# Shaping a nanobody against a putative restriction endonuclease domain

The nanobody covers a helix face, neighbouring strands and adjoining loops on its target, a bacterial putative restriction endonuclease domain-containing protein. All structures and changes in binding here are computed, not measured.

Target sequence: MAYFDVAPDLVVEVLSPDDRAVDLNQKLREYFEIGVHLVWVADPEARVVSAYRSLTDIREFDASATLPGDDVLPGFEVAVGSLFEE

Starting nanobody: QVQLQESGGGLVQAGGSLRLSCTTSGLTSILSTISWFRQAPGEEREFVGAINIKLGLTDYADSVKGRFTISRDNAKNTFYLQMNSLKTEDTAVYYCAARDKSSYSGRYAVNYWGQGTQVTVSS

Structure prediction before any mutation:
């Protein structure tokens, strides 16, 4: 993975069936170590987005919820269910 | 309903070790984080550390970093606080705490509290 010279405010990870938890854990540690403010982890099988503000500060948004951009993407919001429709 | 029950508190000499347990029960699928707090007499409750239930990632207060470790059992119904190299200033009532997945949270936000278990570190 290539780092930016300046940490991004938001990172989005989309899980695949082959992803391992230990690999996600390492990515999350690295993102917060470099100063990323918010990480969204989308799980298409569970139809859930988990929003991390730190390794232990997590909010979960299921398919019935609206995912907000908070202070990182002001005014942005999206229905979680719509992210997983075809 | 979520219930948290601590155990394992007691008297230990400085430099010693102690392991606390937090058993979770009820509708535990709604939980995102298990945390430990402590409170010495006359003081505010103080954050000790937390574990991300889904991924097992941990975070600790600076005062305990390197000495305390949070872990969980294979059944994921019990969480542990391993306390090593204990000091007299670690004397406190230790609380297990939990946050749910859908609430607003900060590092110190808590939805559920245990009853507390006393840890006394003697010199």
């Amino acid at each position: 993975m290539a780092y930016f010279d300046v940490a991004p405010d938001l990172v989005v990870e989309v899980l695949s069936p082959d992803d391992r938890a230990v690999d996600l854990n390492q990515k999350l540690r690295e993102y917060f170590e470099i100063g990323v403010h918010l990480v969204w982890v989308a799980d298409p099988e569970a139809r859930v987005v988990s929003a991390y503000r730190s390794l232990t500060d997590i909010r979960e948004f299921d398919a019935s919820a609206t995912l907000p951009g908070d202070d990182v993407l002001p005014g942005f919001e999206v229905a979680v269910g719509s992210l997983f429709e075809e | 309903q979520v219930q948290l029950q601590e155990s394992g508190g007691g008297l230990v000499q400085a430099g010693g070790s102690l392991r606390l347990s937090c058993t979770t029960s009820g509708l535990t699928s709604i939980l995102s984080t298990i945390s430990w707090f402590r409170q010495a007499p006359g003081e505010e409750r103080e954050f000790v550390g937390a574990i991300n239930i889904k991924l097992g990632l941990t975070d600790y207060a600076d005062s305990v970093k390197g000495r305390f470790t949070i872990s969980r059992d294979n059944a994921k119904n019990t969480f542990y606080l391993q306390m090593n190299s204990l000091k007299t200033e670690d004397t406190a009532v230790y609380y297990c705490a939990a946050r749910d997945k859908s609430s607003y949270s900060g590092r110190y936000a808590v939805n559920y509290w245990g009853q507390g278990t006393q840890v006394t570190v003697s010199s």

Numbering runs sequentially along each chain, not by an antibody scheme. CDR1, CDR2 and CDR3 are the nanobody's binding loops. Each design is made from and compared with the current lead, initially the starting nanobody.

## Serine 32 to alanine, serine 105 to arginine

Problem: Ser32 in CDR1 grazes target Ile58, and Ser105 in CDR3 grazes target Asp57. Do these swaps reduce binding?

Solution: No, predicted binding holds, and the current lead stays. Ala32 remains marginal. Arg105 forms a salt bridge with target Asp70 but lies against the target's positive Arg59, so attraction and repulsion may cancel.

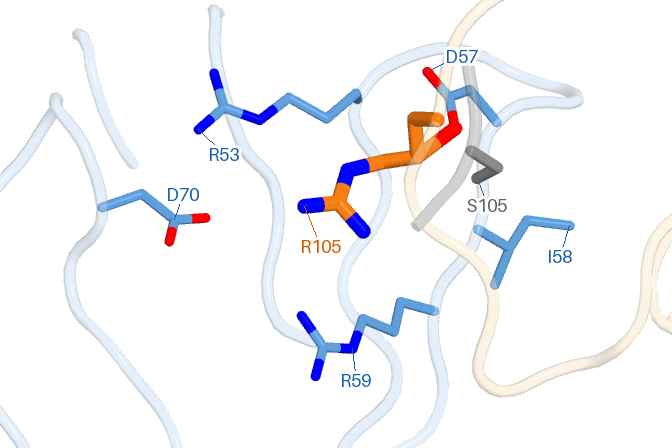
Serine 105 (gray) to arginine (orange), with target Asp57, Arg59 and Asp70 (blue). In every panel, a dashed line is a polar contact in that particular model; the text follows the consensus of the predictions, so the two can differ.

## Leucine 57 to phenylalanine, glycine 106 to serine, arginine 107 to tyrosine

Problem: Leu57 in CDR2 nestles among target Asn25, Leu28, Arg29 and Leu55. In CDR3, Gly106 brushes target Asp57 and Arg107 has no steady partner. Would this design bind any differently?

Solution: Yes, far more weakly by prediction, so it is dropped. No reliable bound arrangement emerges. Phenylalanine may crowd the helix, though no swap is isolated.

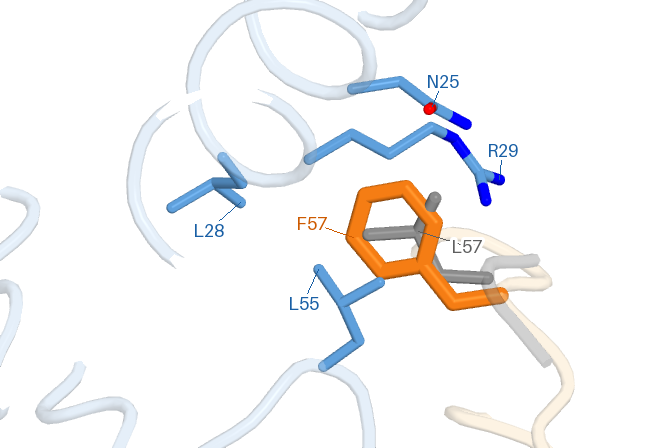
Leucine 57 to phenylalanine, with target Asn25, Leu28, Arg29 and Leu55.

## Asparagine 52 to isoleucine, lysine 101 to glutamine

Problem: Asn52 in CDR2 hydrogen-bonds to the target's Leu55 backbone and touches its Ile58. Lys101 in CDR3 holds target Glu60 through packing, a backbone hydrogen bond and a salt bridge. Good idea or bad idea?

Solution: Bad idea; predicted binding drops sharply, and neither swap is kept. The complex is too uncertain to read, but losing asparagine's amide, lysine's charge or both could be responsible.

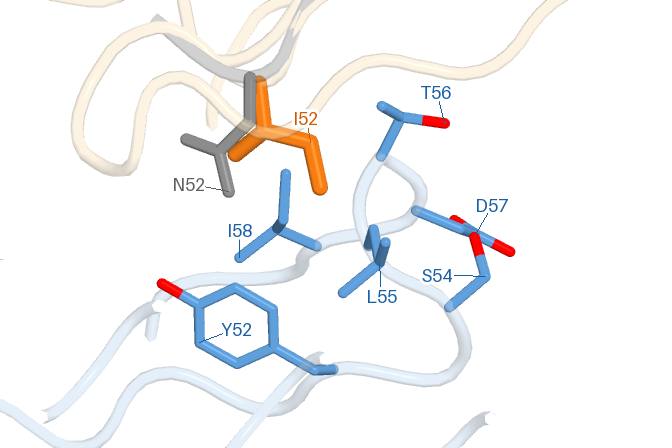
Asparagine 52 to isoleucine, overlaid on the earlier pose, with target Leu55, Thr56 and Ile58.

## Serine 105 to asparagine

Problem: Ser105 in CDR3 only just reaches target Asp57. Does an amide here reduce binding?

Solution: No, computed binding holds, leaving the current lead in place. Asn105 makes the same faint contact. Binder Lys54 gains a salt bridge with target Glu60, without evident benefit.

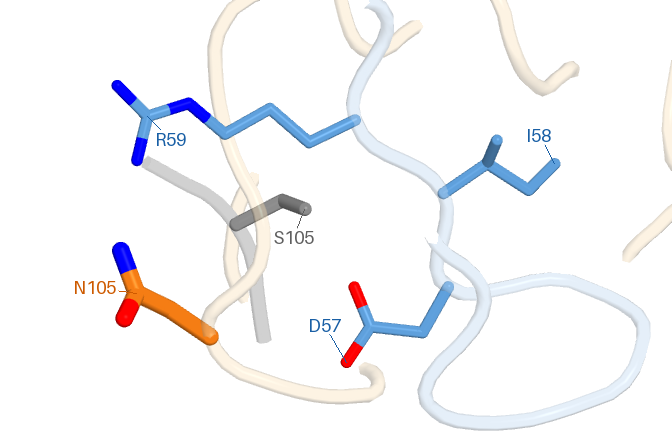
Serine 105 to asparagine, with target Asp57, Ile58 and Arg59.

## Aspartate 59 to glutamate, arginine 99 to lysine, lysine 101 to isoleucine

Problem: Asp59 in CDR2 skims target Thr56. In CDR3, Arg99 hydrogen-bonds to that residue's backbone and pairs with target Asp57, while Lys101 pairs with target Glu60. Would this design bind any differently?

Solution: Yes, it is predicted to bind more strongly, and it becomes the current lead. Glu59 hydrogen-bonds to target Ser54 and Thr56 and to the backbones of target Leu55 and Thr56. Its extra methylene plausibly brings the carboxylate within reach, though the three swaps cannot be separated.

Lys99 keeps only its salt bridge, while Ile101 keeps the backbone bond and packing. Elsewhere, binder Ser103 bonds to target Arg59 as binder Tyr104 leaves it, and binder Ser105 meets target Arg53.

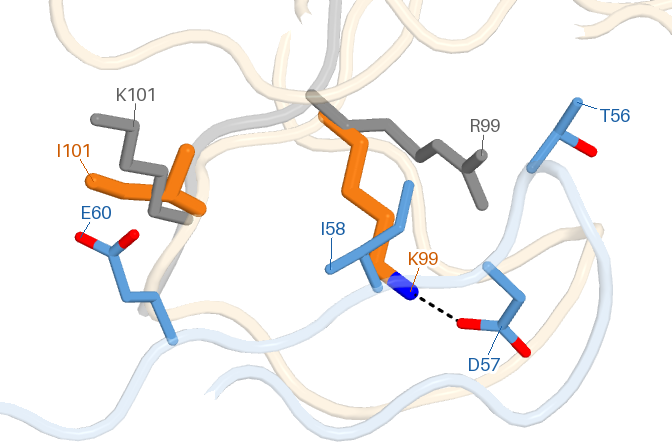
Lysine 101 to isoleucine and arginine 99 to lysine, with target Thr56, Asp57 and Glu60.

## Threonine 33 to asparagine, glutamate 59 to leucine

Problem: Thr33 in CDR1 hydrogen-bonds to the target's Thr56 backbone, and Glu59 in CDR2 bonds along target Ser54 to Thr56. Good or bad for binding?

Solution: Bad; modelled binding falls steeply, and the design is set aside. No trustworthy pose results. Leucine cannot supply glutamate's hydrogen bonds, a likely cost, although Asn33 may contribute.

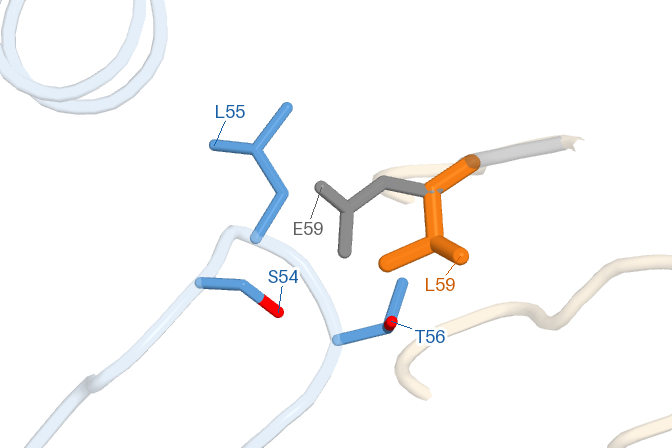
Glutamate 59 to leucine, overlaid on the earlier pose, with target Ser54, Leu55 and Thr56.

## Leucine 57 to tyrosine, serine 102 to glutamine

Problem: Leu57 in CDR2 rests against the target helix, and Ser102 in CDR3 grazes target Arg59. Do these swaps reduce binding?

Solution: Yes, the predicted loss is large, and the current lead stands. The nanobody cannot be placed with confidence. This second setback with a ring at position 57 suggests limited room there.

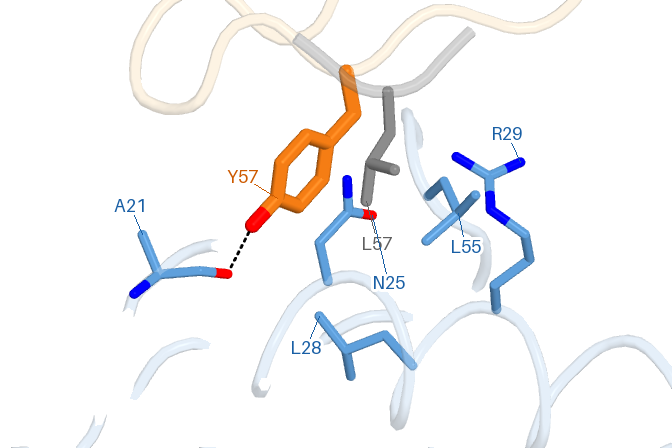
Leucine 57 to tyrosine, with target Asn25, Leu28, Arg29 and Leu55.

## Serine 102 to glutamine, serine 105 to asparagine

Problem: In CDR3, Ser102 brushes target Arg59 and Ser105 lies against target Arg53. Would two amides change binding?

Solution: Yes, computed binding strengthens, making this the current lead. Gln102 hydrogen-bonds to target Asp62 and takes over binder Ser103's backbone bond to target Arg59, which binder Tyr104 touches again. Asn105 bonds to the target's Asp57 side chain and its Ala51 and Asp57 backbones.

The amides probably reach partners that serine cannot. Asn105 was neutral earlier, so any benefit from it seems to depend on the surrounding swaps.

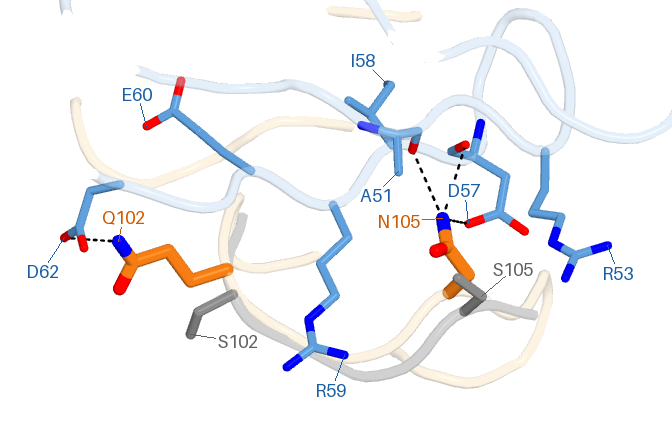
Serine 105 to asparagine and serine 102 to glutamine, with target Ala51, Asp57, Arg59 and Asp62.

## Serine 32 to isoleucine, glutamate 59 to aspartate

Problem: Ser32 in CDR1 skims target Ile58, while Glu59 in CDR2 bonds along target Ser54 to Thr56. Good idea or bad idea?

Solution: Bad idea; predicted affinity drops greatly, and both swaps are discarded. Ile32 packs against target Ile58, but Asp59 merely rests on target Thr56, and binder Ile101 and Gln102 lose their backbone bonds. Aspartate has the same charge but apparently too little reach.

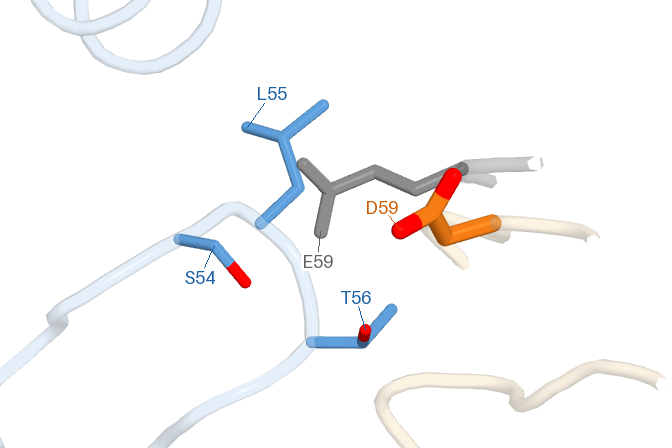
Glutamate 59 to aspartate, with target Ser54, Leu55 and Thr56.

## Serine 32 to threonine, threonine 33 to tyrosine, tyrosine 104 to tryptophan

Problem: In CDR1, Ser32 grazes target Ile58 and Thr33 bonds to the target's Thr56 backbone. Tyr104 in CDR3 leans on target Arg59. Does enlarging all three reduce binding?

Solution: Yes, severely in the prediction, so none is kept. Without a dependable pose the cause is unclear, though tyrosine may be too bulky for position 33.

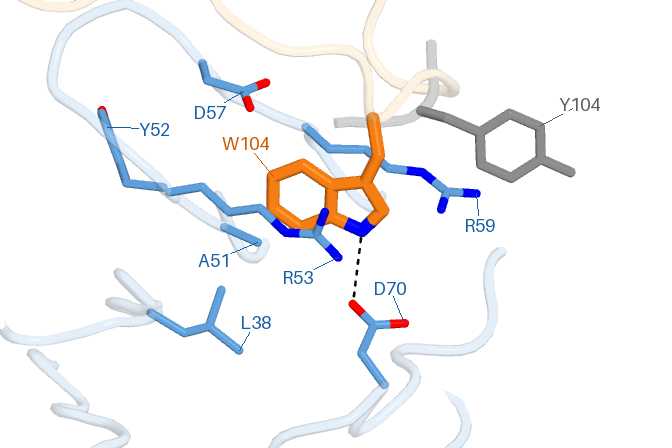
Tyrosine 104 to tryptophan, with target Arg53, Arg59 and Asp70.

## Leucine 55 to isoleucine, leucine 57 to isoleucine, isoleucine 101 to tryptophan

Problem: In CDR2, Leu55 touches target Tyr52 and bonds through its backbone to target Asn25, while Leu57 meets the helix. Ile101 in CDR3 contacts target Ile58 and Glu60. Would this design bind any differently?

Solution: Yes, far weaker binding is expected, and the current lead remains. Its contacts cannot be assigned reliably. Isoleucine's branching near the backbone or tryptophan's bulk could spoil the fit.

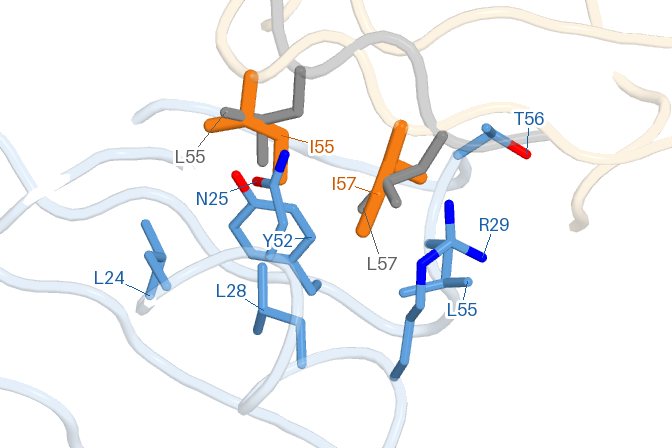
Leucines 55 and 57 to isoleucine, with target Leu24, Asn25, Leu28 and Tyr52.

## Leucine 55 to phenylalanine, arginine 107 to leucine

Problem: Leu55 in CDR2 contacts target Asn25 and Tyr52, and Arg107 in CDR3 brushes target Asp57. Good or bad for binding?

Solution: Bad; predicted binding drops, and the swaps are left behind. Phe55 spreads over target Ala21, Leu24, Asn25 and Leu28 but loses the backbone bond and the target Tyr52 contact, perhaps a poor trade. Leu107 stays peripheral, although the lost charge could matter.

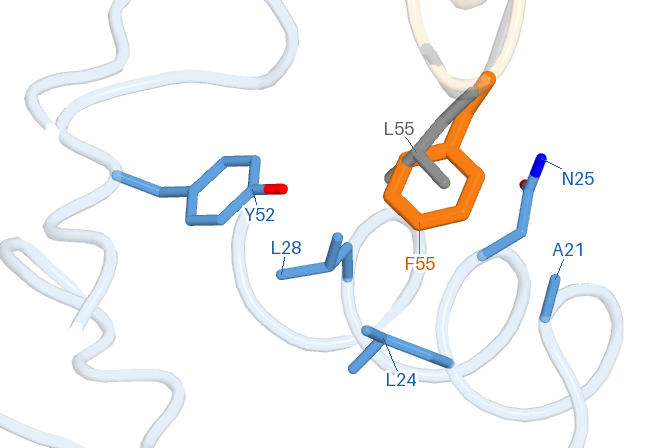
Leucine 55 to phenylalanine, with target Ala21, Leu24, Asn25, Leu28 and Tyr52.

## Isoleucine 101 to lysine

Problem: Ile101 in CDR3 packs against target Ile58 and Glu60, sharing a backbone hydrogen bond with the latter. Does restoring lysine reduce binding?

Solution: No, it increases predicted binding, and this becomes the current lead. Lys101 keeps both contacts with target Glu60, and binder Leu55 regains target Leu24. No salt bridge appears, but a positive side chain probably suits its acidic neighbour better.

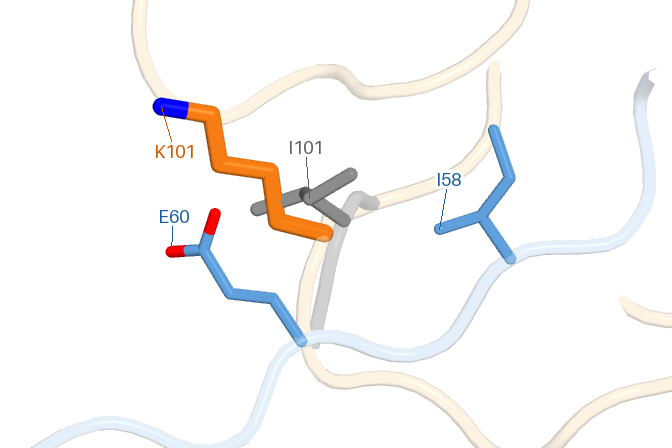
Isoleucine 101 to lysine, with target Ile58 and Glu60.

## Lysine 99 to arginine, glutamine 102 to serine

Problem: In CDR3, Lys99 now hydrogen-bonds to the target's Ile58 backbone, and Gln102 to target Arg59 and Asp62. Would reverting both change binding?

Solution: Yes, modelled binding is much weaker, so the current lead stays. Arg99 pairs with target Asp57 instead, Ser102 misses target Asp62, and binder Asn105 loses its hydrogen bonds. Arginine may be displacing that asparagine from their shared partner.

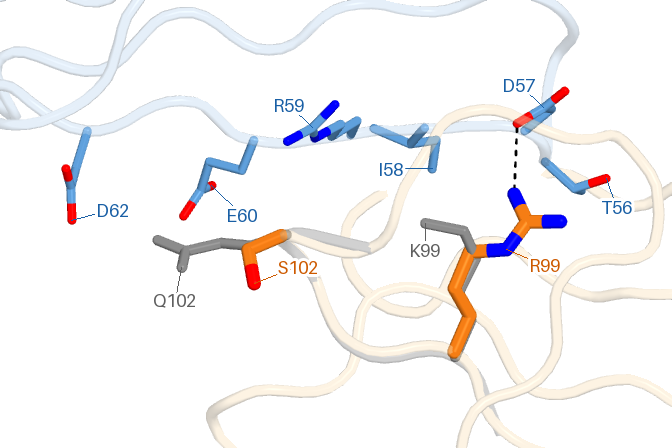
Glutamine 102 to serine and lysine 99 to arginine, with target Asp57, Ile58, Arg59 and Asp62.

## Tyrosine 104 to proline

Problem: Tyr104 in CDR3 lies against target Arg59. Is proline a good idea or a bad one?

Solution: Neither, really. Predicted binding holds steady, and tyrosine is retained. Pro104 hardly reaches target Arg59, suggesting that the aromatic contact is dispensable or that proline's rigidity compensates.

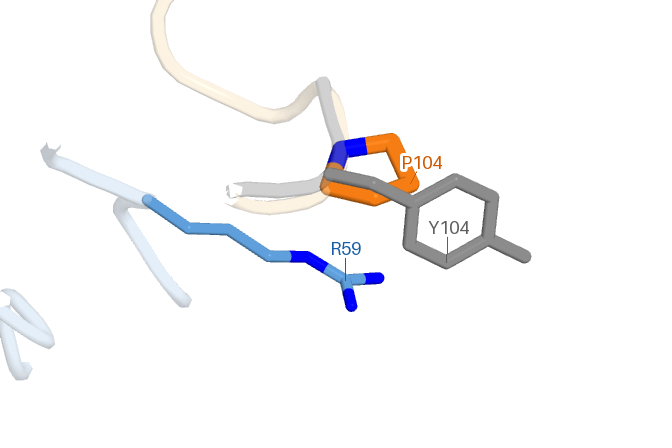
Tyrosine 104 to proline, with target Arg59.

## Glutamine 102 to serine, tyrosine 104 to proline

Problem: In CDR3, Gln102 bonds to target Arg59 and Asp62, and Tyr104 touches the same arginine. Do these swaps together reduce binding?

Solution: No, computed binding holds, and the current lead is unchanged. Ser102 keeps only the backbone bond to target Arg59, which Pro104 just grazes. The contacts do not explain why these losses are tolerated.

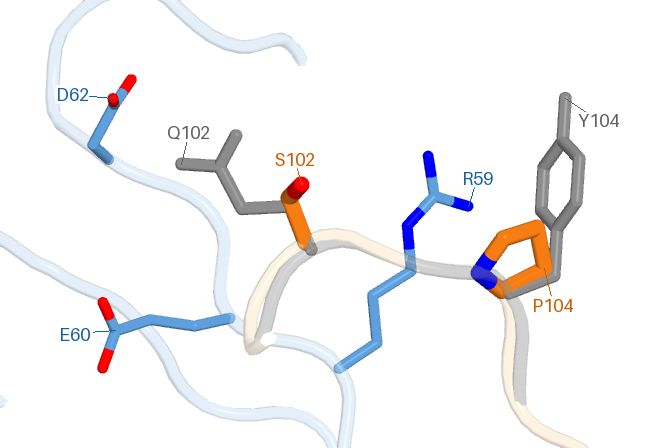
Glutamine 102 to serine and tyrosine 104 to proline, with target Arg59, Glu60 and Asp62.

## Glutamine 102 to serine

Problem: Gln102 in CDR3 bonds to target Arg59 and Asp62. Would serine alone change binding?

Solution: Yes, predicted binding weakens, so glutamine stays. Ser102 keeps the backbone bond but loses target Asp62. That loss appears to matter with binder Tyr104 present, whereas Pro104 may offset it by stiffening the loop.

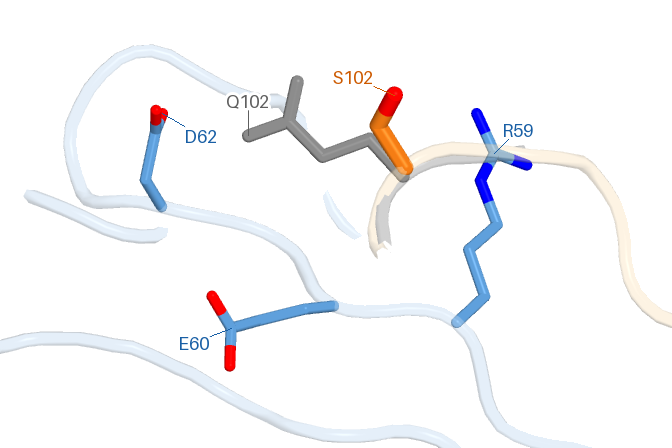
Glutamine 102 to serine, with target Arg59, Glu60 and Asp62.

## Glutamate 59 to aspartate, lysine 99 to arginine, glutamine 102 to threonine

Problem: Glu59 in CDR2 bonds along target Ser54 to Thr56. In CDR3, Lys99 bonds to target Ile58, and Gln102 to target Arg59 and Asp62. Good idea or bad idea?

Solution: Bad idea; predicted binding falls sharply, and the design is dropped. Asp59 scarcely meets target Thr56, Arg99 pairs with target Asp57, and Thr102 misses target Asp62. Binder Asn105 again loses its bonds to the target backbone. Several losses probably add up.

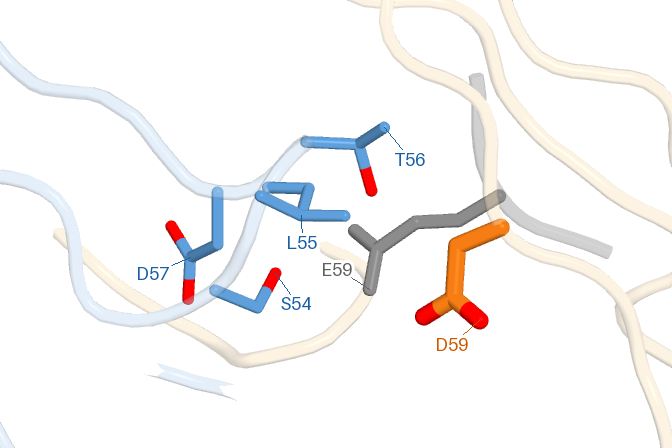
Glutamate 59 to aspartate, with target Ser54, Leu55, Thr56 and Asp57.

## The best design

The best design is the one made by swapping isoleucine 101 to lysine, and it is predicted to bind far better than the start, with a confidently modelled interface. It carries aspartate 59 to glutamate, arginine 99 to lysine, serine 102 to glutamine and serine 105 to asparagine.

Final sequence: QVQLQESGGGLVQAGGSLRLSCTTSGLTSILSTISWFRQAPGEEREFVGAINIKLGLTEYADSVKGRFTISRDNAKNTFYLQMNSLKTEDTAVYYCAAKDKQSYNGRYAVNYWGQGTQVTVSS

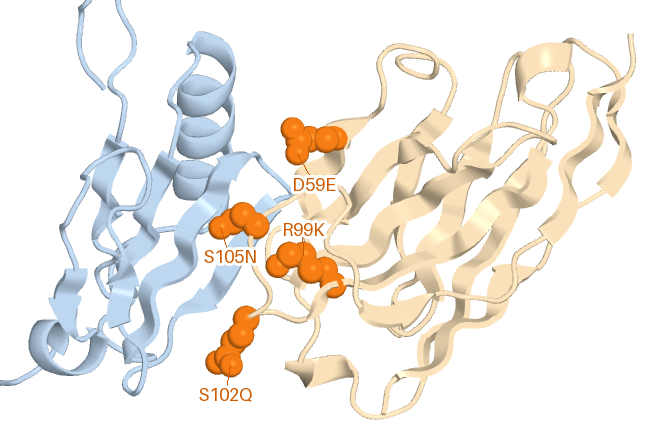
The final complex, with the target pale blue, the nanobody pale orange and side chains that differ from the start as orange spheres.

## What this target wants

The predictions favor polar side chains that reach the target's stretch from Ser54 to Asp62, especially its backbone. Binder Thr33, Asn52 and Glu59 hold the loop around target Thr56. In CDR3, the favored set is Lys99 by target Ile58, positive Lys101 by target Glu60, and the amides Gln102 and Asn105 by target Asp62 and Asp57. Against the helix, they favor leucine at binder positions 55 and 57, while position 104 accepts tyrosine or proline.

They disfavor aspartate or leucine at binder position 59, rings at 55 or 57, replacing Thr33 or Asn52, and Arg99 alongside Asn105. These cautions all come from combined swaps, so they are less certain than the preferences for Lys101 and, beside Tyr104, for Gln102.